The starting design was a 92-residue minibinder directed at a DUF6950 domain-containing protein from Rhizorhabdus.

Target sequence: MMLGPYLEELLGARRQAGIHDCCTFPANWAIACGRPDPMQRWRGTYLTDEEAERMIGDAGDLALLFEVGMDDAGIREVSEPECGDIGVVDLLGHQAGAIFTGRRWAFVPATRGLGFVSLDPGAVVRLWRP

Starting binder sequence: QLEYERFELVIPMDKISKFPSSDVEELFNLGAYFANQNKPDLPYQVDVDITKKAFTIVLRIVPGYEGKLPEDSRLYQFIQLFKRISEALAAL

Computed backbone of the complex, before any changes:
């Protein structure tokens, strides 16, 4: 699947823990790219933001949770972002799962749908190519 | 092409802590949301940038469009928050 159409389908989506959130948004993209689900361990196990925060805390942080999931799915880690890459990025001191669009990073904001932001390379904590 | 008035809010990273964290989070989340809504024909455009030195939001808006917005709309609320933080920053 192409990244543009994937993002367009989500412009109006409600933020909803376990369905459209910082973890499922990049994982659903990996699935759309034909990969095993990186969220297989966690999908269906949480329904609230509090449960999601506990899940992340149990893993250590979001980057460590993603590392486990990406290893499970066999998705390789890379060092420089290209369009369609999945990352954990630092947004004003908070980790978020995001997809690189070639210039900006798409992520799930607290409001709804998708948010876009330009980041320095140093804000990229970890990066994978699905 | 629409004629926009351009407003720029640049919060240096070493001054982020001088604002309530809830205001900064709201400004960021709404700004990033509206940045995703950008289309060439909208009466507003929003850009959000985070660097090592600064958190920057650029608001472009057609003069007079703000006055047409419902006061309970998220865009109106964002513009008021943008202005309030801009004024507070200028006072530092």
């Amino acid at each position: 699947m192409m990244l543009g159409p994937y993002l367009e389908e989500l412009l109006g989506a409600r933020r909803q823990a376990g369905i459209h959130d910082c973890c499922t948004f990049p994982a659903n993209w990996a699935i759309a790219c034909g990969r095993p689900d990186p969220m297989q361990r966690w999908r269906g196990t949480y329904l609230t933001d509090e449960e999601a925060e506990r899940m992340i805390g149990d893993a250590g942080d979001l980057a460590l949770l993603f590392e486990v999931g990406m290893d499970d799915a066999g998705i390789r880690e890379v060092s420089e972002p290209e369009c369609g890459d999945i990352g954990v990025v630092d947004l004003l001191g908070h980790q978020a799962g995001a997809i690189f669009t070639g210039r900006r990073w798409a992520f799930v904001p607290a409001t709804r749908g998708l948010g876009f932001v330009s980041l320095d390379p140093g804000a990229v904590v970890r990066l994978w190519r699905p | 092409q629409l004629e926009y008035e351009r407003f720029e809010l640049v919060i240096p990273m070493d001054k982020i802590s001088k604002f309530p964290s809830s205001d900064v989070e709201e400004l960021f989340n709404l700004g990033a949301y509206f940045a995703n809504q950008n289309k060439p024909d909208l009466p507003y455009q929003v850009d959000v940038d985070i660097t090592k030195k600064a958190f920057t939001i650029v608001l472009r808006i057609v003069p007079g469009y703000e006055g047409k917005l419902p006061e309970d709309s998220r865009l109106y609320q964002f513009i008021q928050l943008f202005k309030r933080i801009s004024e507070a920053l200028a006072a530092l």

All structures and binding changes described here are computational predictions, not experimental observations.

The binder sat on the target mainly through one strand and one helix. Strand 2 ran alongside a target strand, with backbone hydrogen bonds joining binder V48 and I50 to target S118, and binder I50 to target D120. Helix 1 lay across target F107, G115, F116 and V117 and reached the loop bearing target A110 and R112. Binder M13, F28, I50 and F55 gathered around target L92, a hydrophobic residue in another loop.

Each mutant was built from, and compared with, the best design so far, called the reference. Below, residues belong to the binder unless identified as the target's.

## Mutant 1: F55R

The F55R mutant altered a phenylalanine in strand 3 that rested against target L92. It was predicted to be by far the weaker binder. No reliable bound arrangement emerged, plausibly because a charged arginine is a poor partner for a leucine.

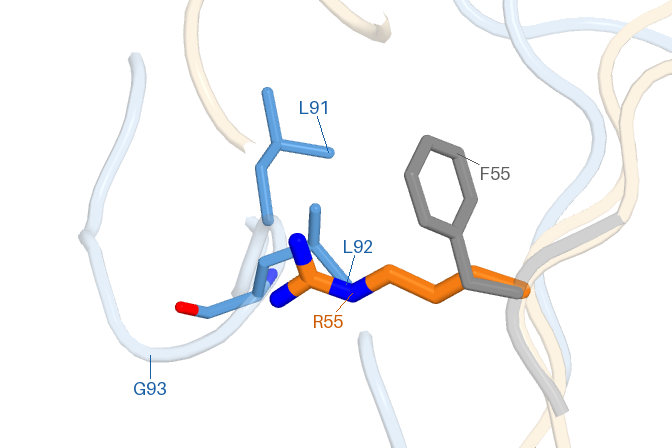
F55R laid onto the earlier design's pose, with the old side chain gray, the new one orange, and target L91, L92 and G93 blue. These views use one predicted model apiece and draw its polar contacts as dashes; the text follows the consensus of the predictions, so the two can differ.

## Mutant 2: F55E

Here F55E was examined, putting glutamate in place of the same ring beside target L92. Predicted binding was greatly diminished, and again the binder could not be placed with confidence. Since both charges failed, the likely common cause was the loss of hydrophobic packing.

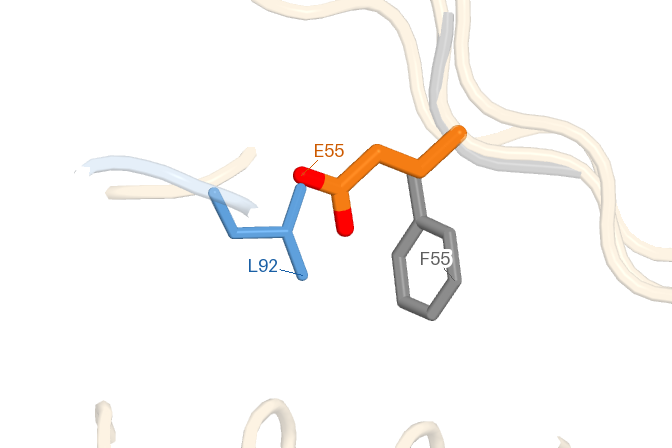
F55E laid onto the earlier design's pose, beside target L92.

## Mutant 3: A35I

A35I enlarged a helix 1 alanine whose backbone formed a hydrogen bond with target R104. The computed verdict was a large loss. There was no dependable complex to inspect, but a branched isoleucine may not fit where the helix approaches the target so closely.

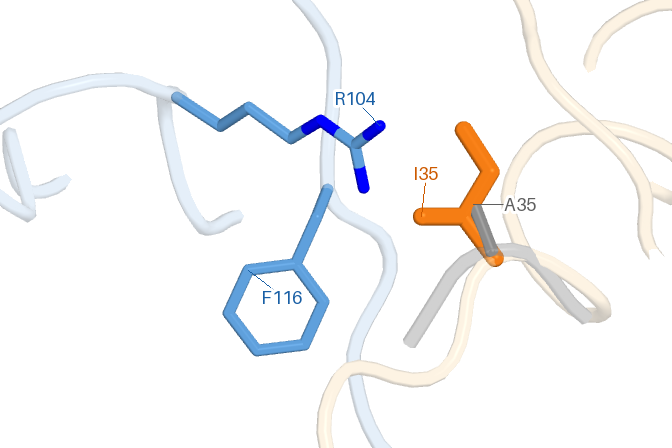
A35I with target R104 and F116.

## Mutant 4: V48H

The V48H mutant changed a strand 2 valine that lay against target V117 and paired its backbone with target S118. It was modelled as much the weaker binder. Its placement was uncertain, and the larger, more polar histidine probably suited this hydrophobic contact poorly.

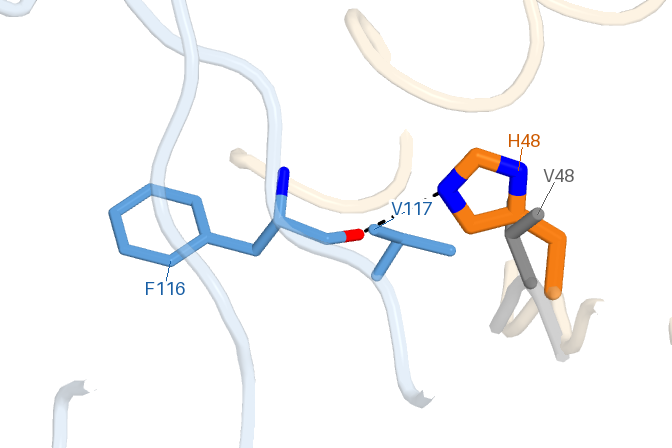
V48H with target F116 and V117.

## Mutant 5: M13Y and I50K

M13Y and I50K were examined together. M13, in a loop, touched target L92, while I50 contacted target L92, V117 and L119 and took part in the strand pairing. Predicted binding fell sharply, and no trustworthy pose was found. Burying lysine among hydrophobic residues is a plausible cause, although the tyrosine may also have contributed.

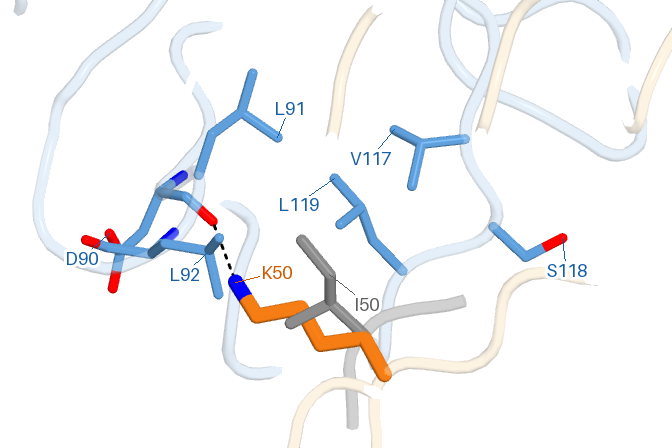
I50K with target L91, L92, V117 and L119.

## Mutant 6: R74D

R74D reversed the charge of a helix 2 residue that only grazed target T111. The prediction was a large gain, and this mutant replaced the starting design as the reference. D74 formed a salt bridge with target R112, while L30 lost its contact with target T111. The substitution probably turned repulsion between two arginines into attraction, showing how a residue with little direct contact can still matter.

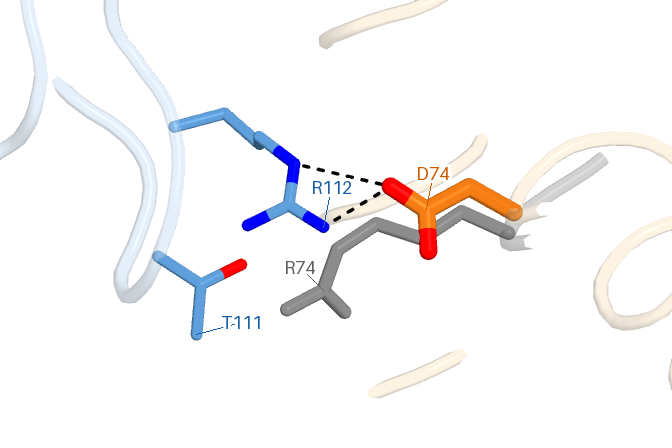
R74D with target T111 and R112.

## Mutant 7: S21K

The S21K mutant lengthened a helix 1 residue that had no persistent contact with the target. It was predicted to bind neither more strongly nor more weakly, and was not kept. The lysine merely brushed target H94, apparently too lightly to count.

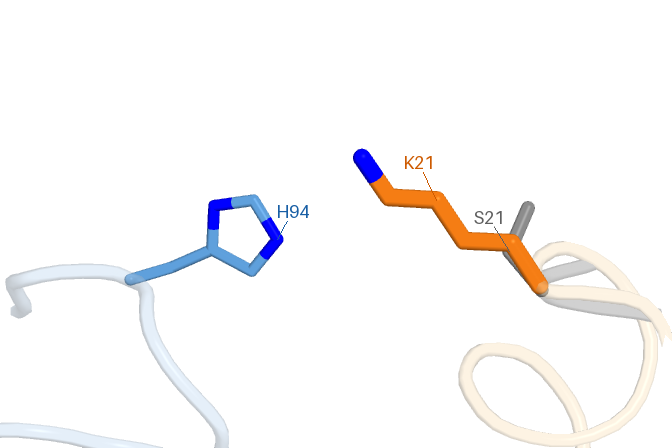
S21K with target H94.

## Mutant 8: E25M and F28L

Here E25M and F28L, both in helix 1, were examined. E25 had scarcely reached target H94, whereas F28 contacted target L91, L92, F107 and V117. Predicted binding was enhanced, and both substitutions joined R74D in the reference.

M25 now lay against target H94, while L28 retained only the contact with target L92. Methionine may have improved packing, or the smaller leucine may have let the helix settle more comfortably. Neither substitution was tried alone, so the credit belongs to the pair.

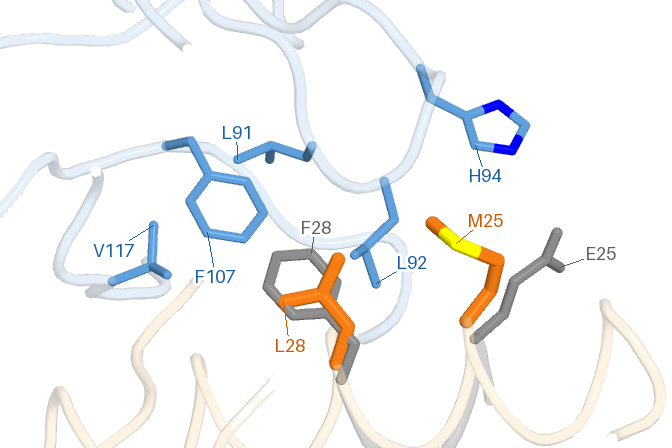
E25M and F28L with target L91, L92, H94, F107 and V117.

## Mutant 9: D49E

D49E extended an acidic side chain in strand 2 that touched target S118. The computed verdict was neutral, and D49 stayed. Glutamate preserved both the charge and the contact, which probably explains the similar result.

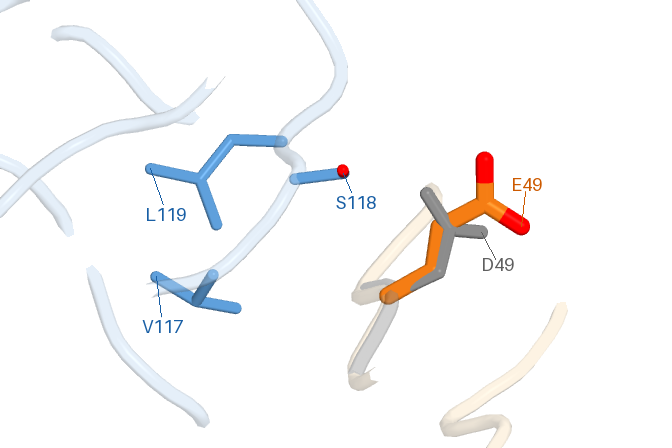
D49E with target V117, S118 and L119.

## Mutant 10: T51R

The T51R mutant replaced a strand 2 threonine lying against target D120. Its predicted affinity was about that of the reference, which was retained. R51 still touched target D120 and added a hydrogen bond to the backbone of target L119, but the backbone of K52 lost its bond to target D120. These changes may have cancelled, and no salt bridge appeared despite the neighboring opposite charges.

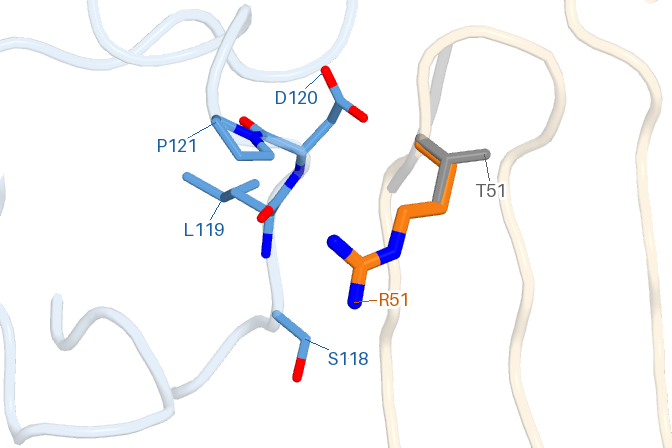
T51R with target S118, L119, D120 and P121.

## Mutant 11: N36A

Next, N36A was examined. In the reference, this helix 1 asparagine contacted target L114 and F116 and formed a hydrogen bond with the backbone of the former. Modelled binding improved, and N36A was carried forward.

Alanine gave up that bond but nestled against target L114, G115 and F116, and neighboring Q37 gained a hydrogen bond to the backbone of target L11. A small, helix-favoring residue probably allowed a closer fit that outweighed the lost bond.

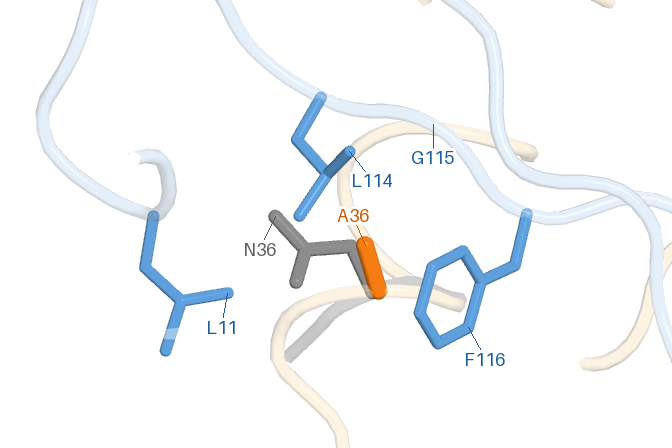
N36A with target L11, L114, G115 and F116.

## Mutant 12: M25H

M25H replaced a methionine that by now touched both target L92 and H94. The predicted effect was neutral, so M25 remained. Histidine lost the contact with target L92 but stayed against target H94 and formed a hydrogen bond with it, apparently an even exchange.

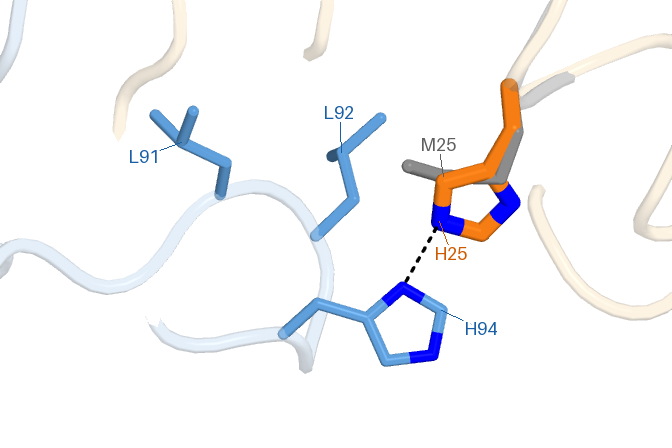
M25H with target L91, L92 and H94.

## Mutant 13: M25R

The M25R mutant put a positive charge at the same site beside target L92 and H94. It was computed to be neither the stronger nor the weaker binder, and was set aside. R25 kept contact with target H94, although both it and L28 lost contact with target L92. The contacts do not explain why those losses cost so little.

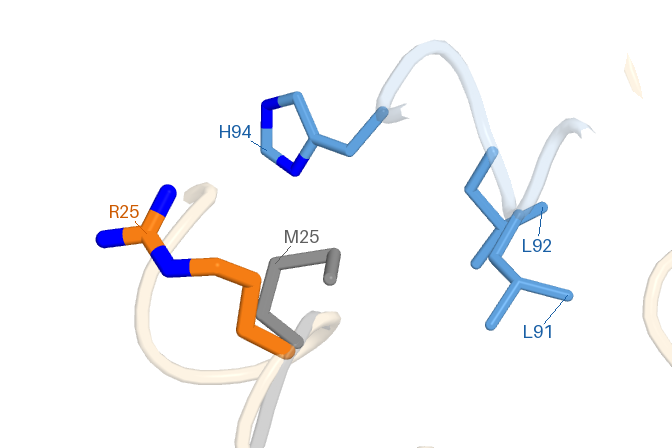
M25R with target L91, L92 and H94.

## Mutant 14: A32H

Here A32H was examined. A32, in helix 1, sat against target F107 and G115 and shared a backbone hydrogen bond with target F116. Predicted binding was severely diminished, leaving no well-defined complex. With the two backbones so close, there was probably too little room for a ring.

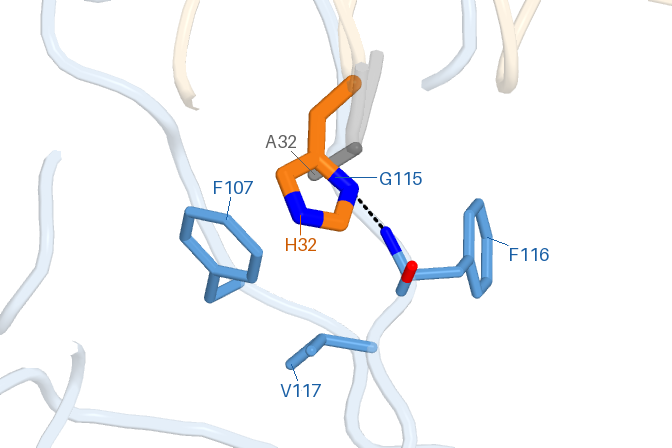
A32H with target F107, G115, F116 and V117.

## Mutant 15: L28P

L28P placed proline in helix 1, where leucine touched target L92. The computed verdict was a large loss. P28 still touched that residue, but N29 lost both its packing against target A110 and its hydrogen bond to that residue's backbone. Proline lacks the amide hydrogen needed for helical bonding, so it probably distorted a helix that had accommodated both phenylalanine and leucine.

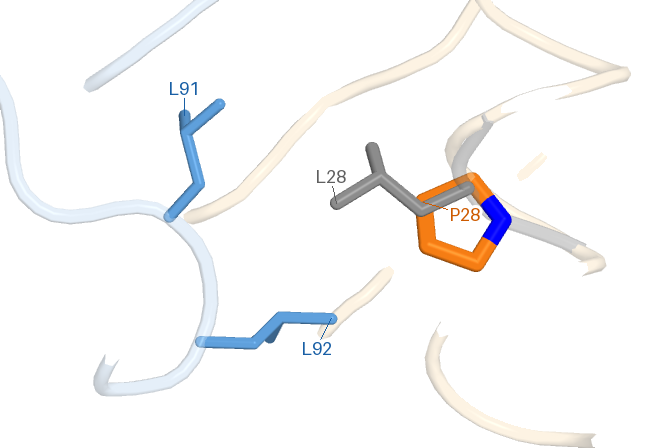
L28P with target L91 and L92.

## Mutant 16: M25K

The M25K mutant exchanged the methionine against target L92 and H94 for lysine. It was expected to bind about as well as the reference, which stayed unchanged. K25 made no lasting target contact. Together with the histidine and arginine results, this suggested that contacts at position 25 contributed little.

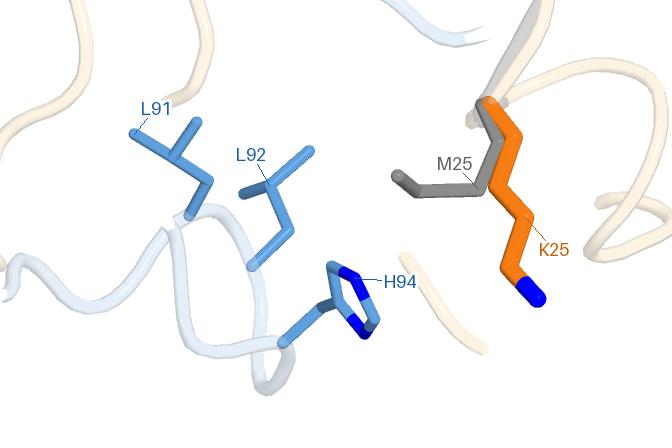
M25K with target L91, L92 and H94.

## Mutant 17: V48H

V48H was examined again in the current reference, where valine still touched target V117 and paired with target S118. Predicted binding was diminished. This time H48 held both interactions and added a hydrogen bond to the backbone of target F116. The contacts alone do not account for the loss, but a cost of partly burying a polar ring would fit both V48H mutants.

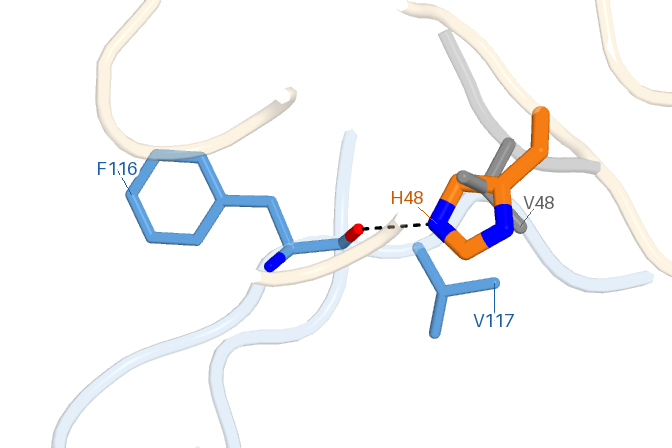
V48H with target F116 and V117.

## Mutant 18: Y33Q

Y33Q removed a helix 1 ring that leaned on target R112. The prediction was neutral, and Y33 was kept. Q33 instead formed a hydrogen bond with target T111, and L30 regained contact with that residue, while Q37 lost its bond to target L11. The gains and losses seem to have balanced.

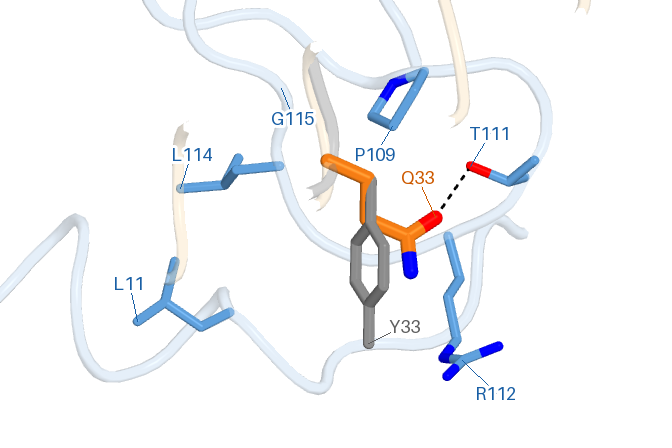
Y33Q with target L11, P109, T111 and R112.

## Mutant 19: A32Y

The A32Y mutant introduced tyrosine where alanine met target F107 and G115 and bonded to the backbone of target F116. It was predicted to be far weaker than the reference. Y32 kept those interactions and also reached target P109 and V117. Elsewhere, however, M25 lost contact with target H94, L28 with target L92, and N29 with target P109. The ring probably wedged the helix away, consistent with the crowding inferred for histidine.

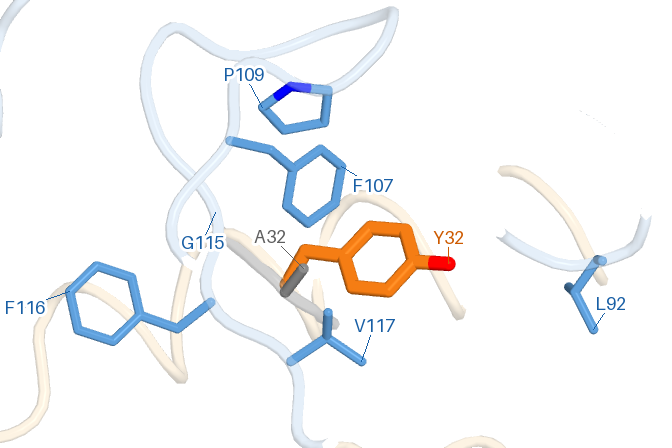
A32Y with target L92, F107, P109, G115, F116 and V117.

## The final design

The best design overall was mutant 11, which carried E25M, F28L, N36A and R74D. It had a confidently modelled interface and was predicted to bind far better than the starting design.

Final binder sequence: QLEYERFELVIPMDKISKFPSSDVMELLNLGAYFAAQNKPDLPYQVDVDITKKAFTIVLRIVPGYEGKLPEDSDLYQFIQLFKRISEALAAL

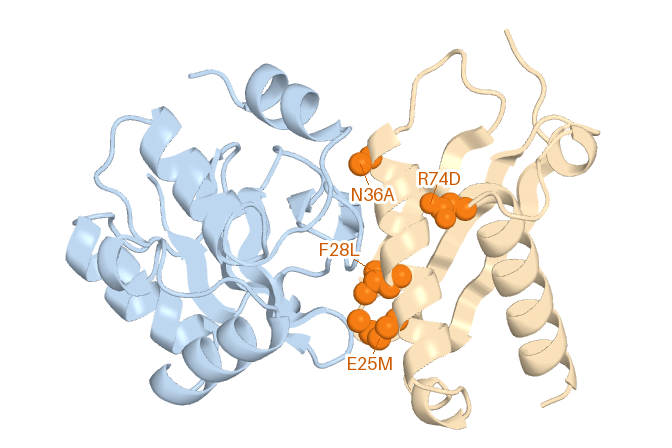
The whole final complex, with the target pale blue, the binder pale orange, and the side chains that differ from the start as orange spheres.

## What this target wants from a binder

The predictions favored a binder that paired its backbone with target S118 and D120 and covered target L92, V117 and L119 with hydrophobic side chains, here M13, L28, V48, I50 and F55. Where helix 1 closely approached the surface around target G115 and F116, they favored alanine at positions 32, 35 and 36. They also favored an acidic residue at position 74, opposite target R112. Positions 21, 25, 33, 49 and 51 tolerated the alternatives tried.

The predictions argued against charge at position 55, histidine at 48, bulk at 32 or 35, proline at 28, and the combination of M13Y with I50K. An added contact or hydrogen bond did not by itself improve computed binding, and close fit and complementary charge appeared to be better guides.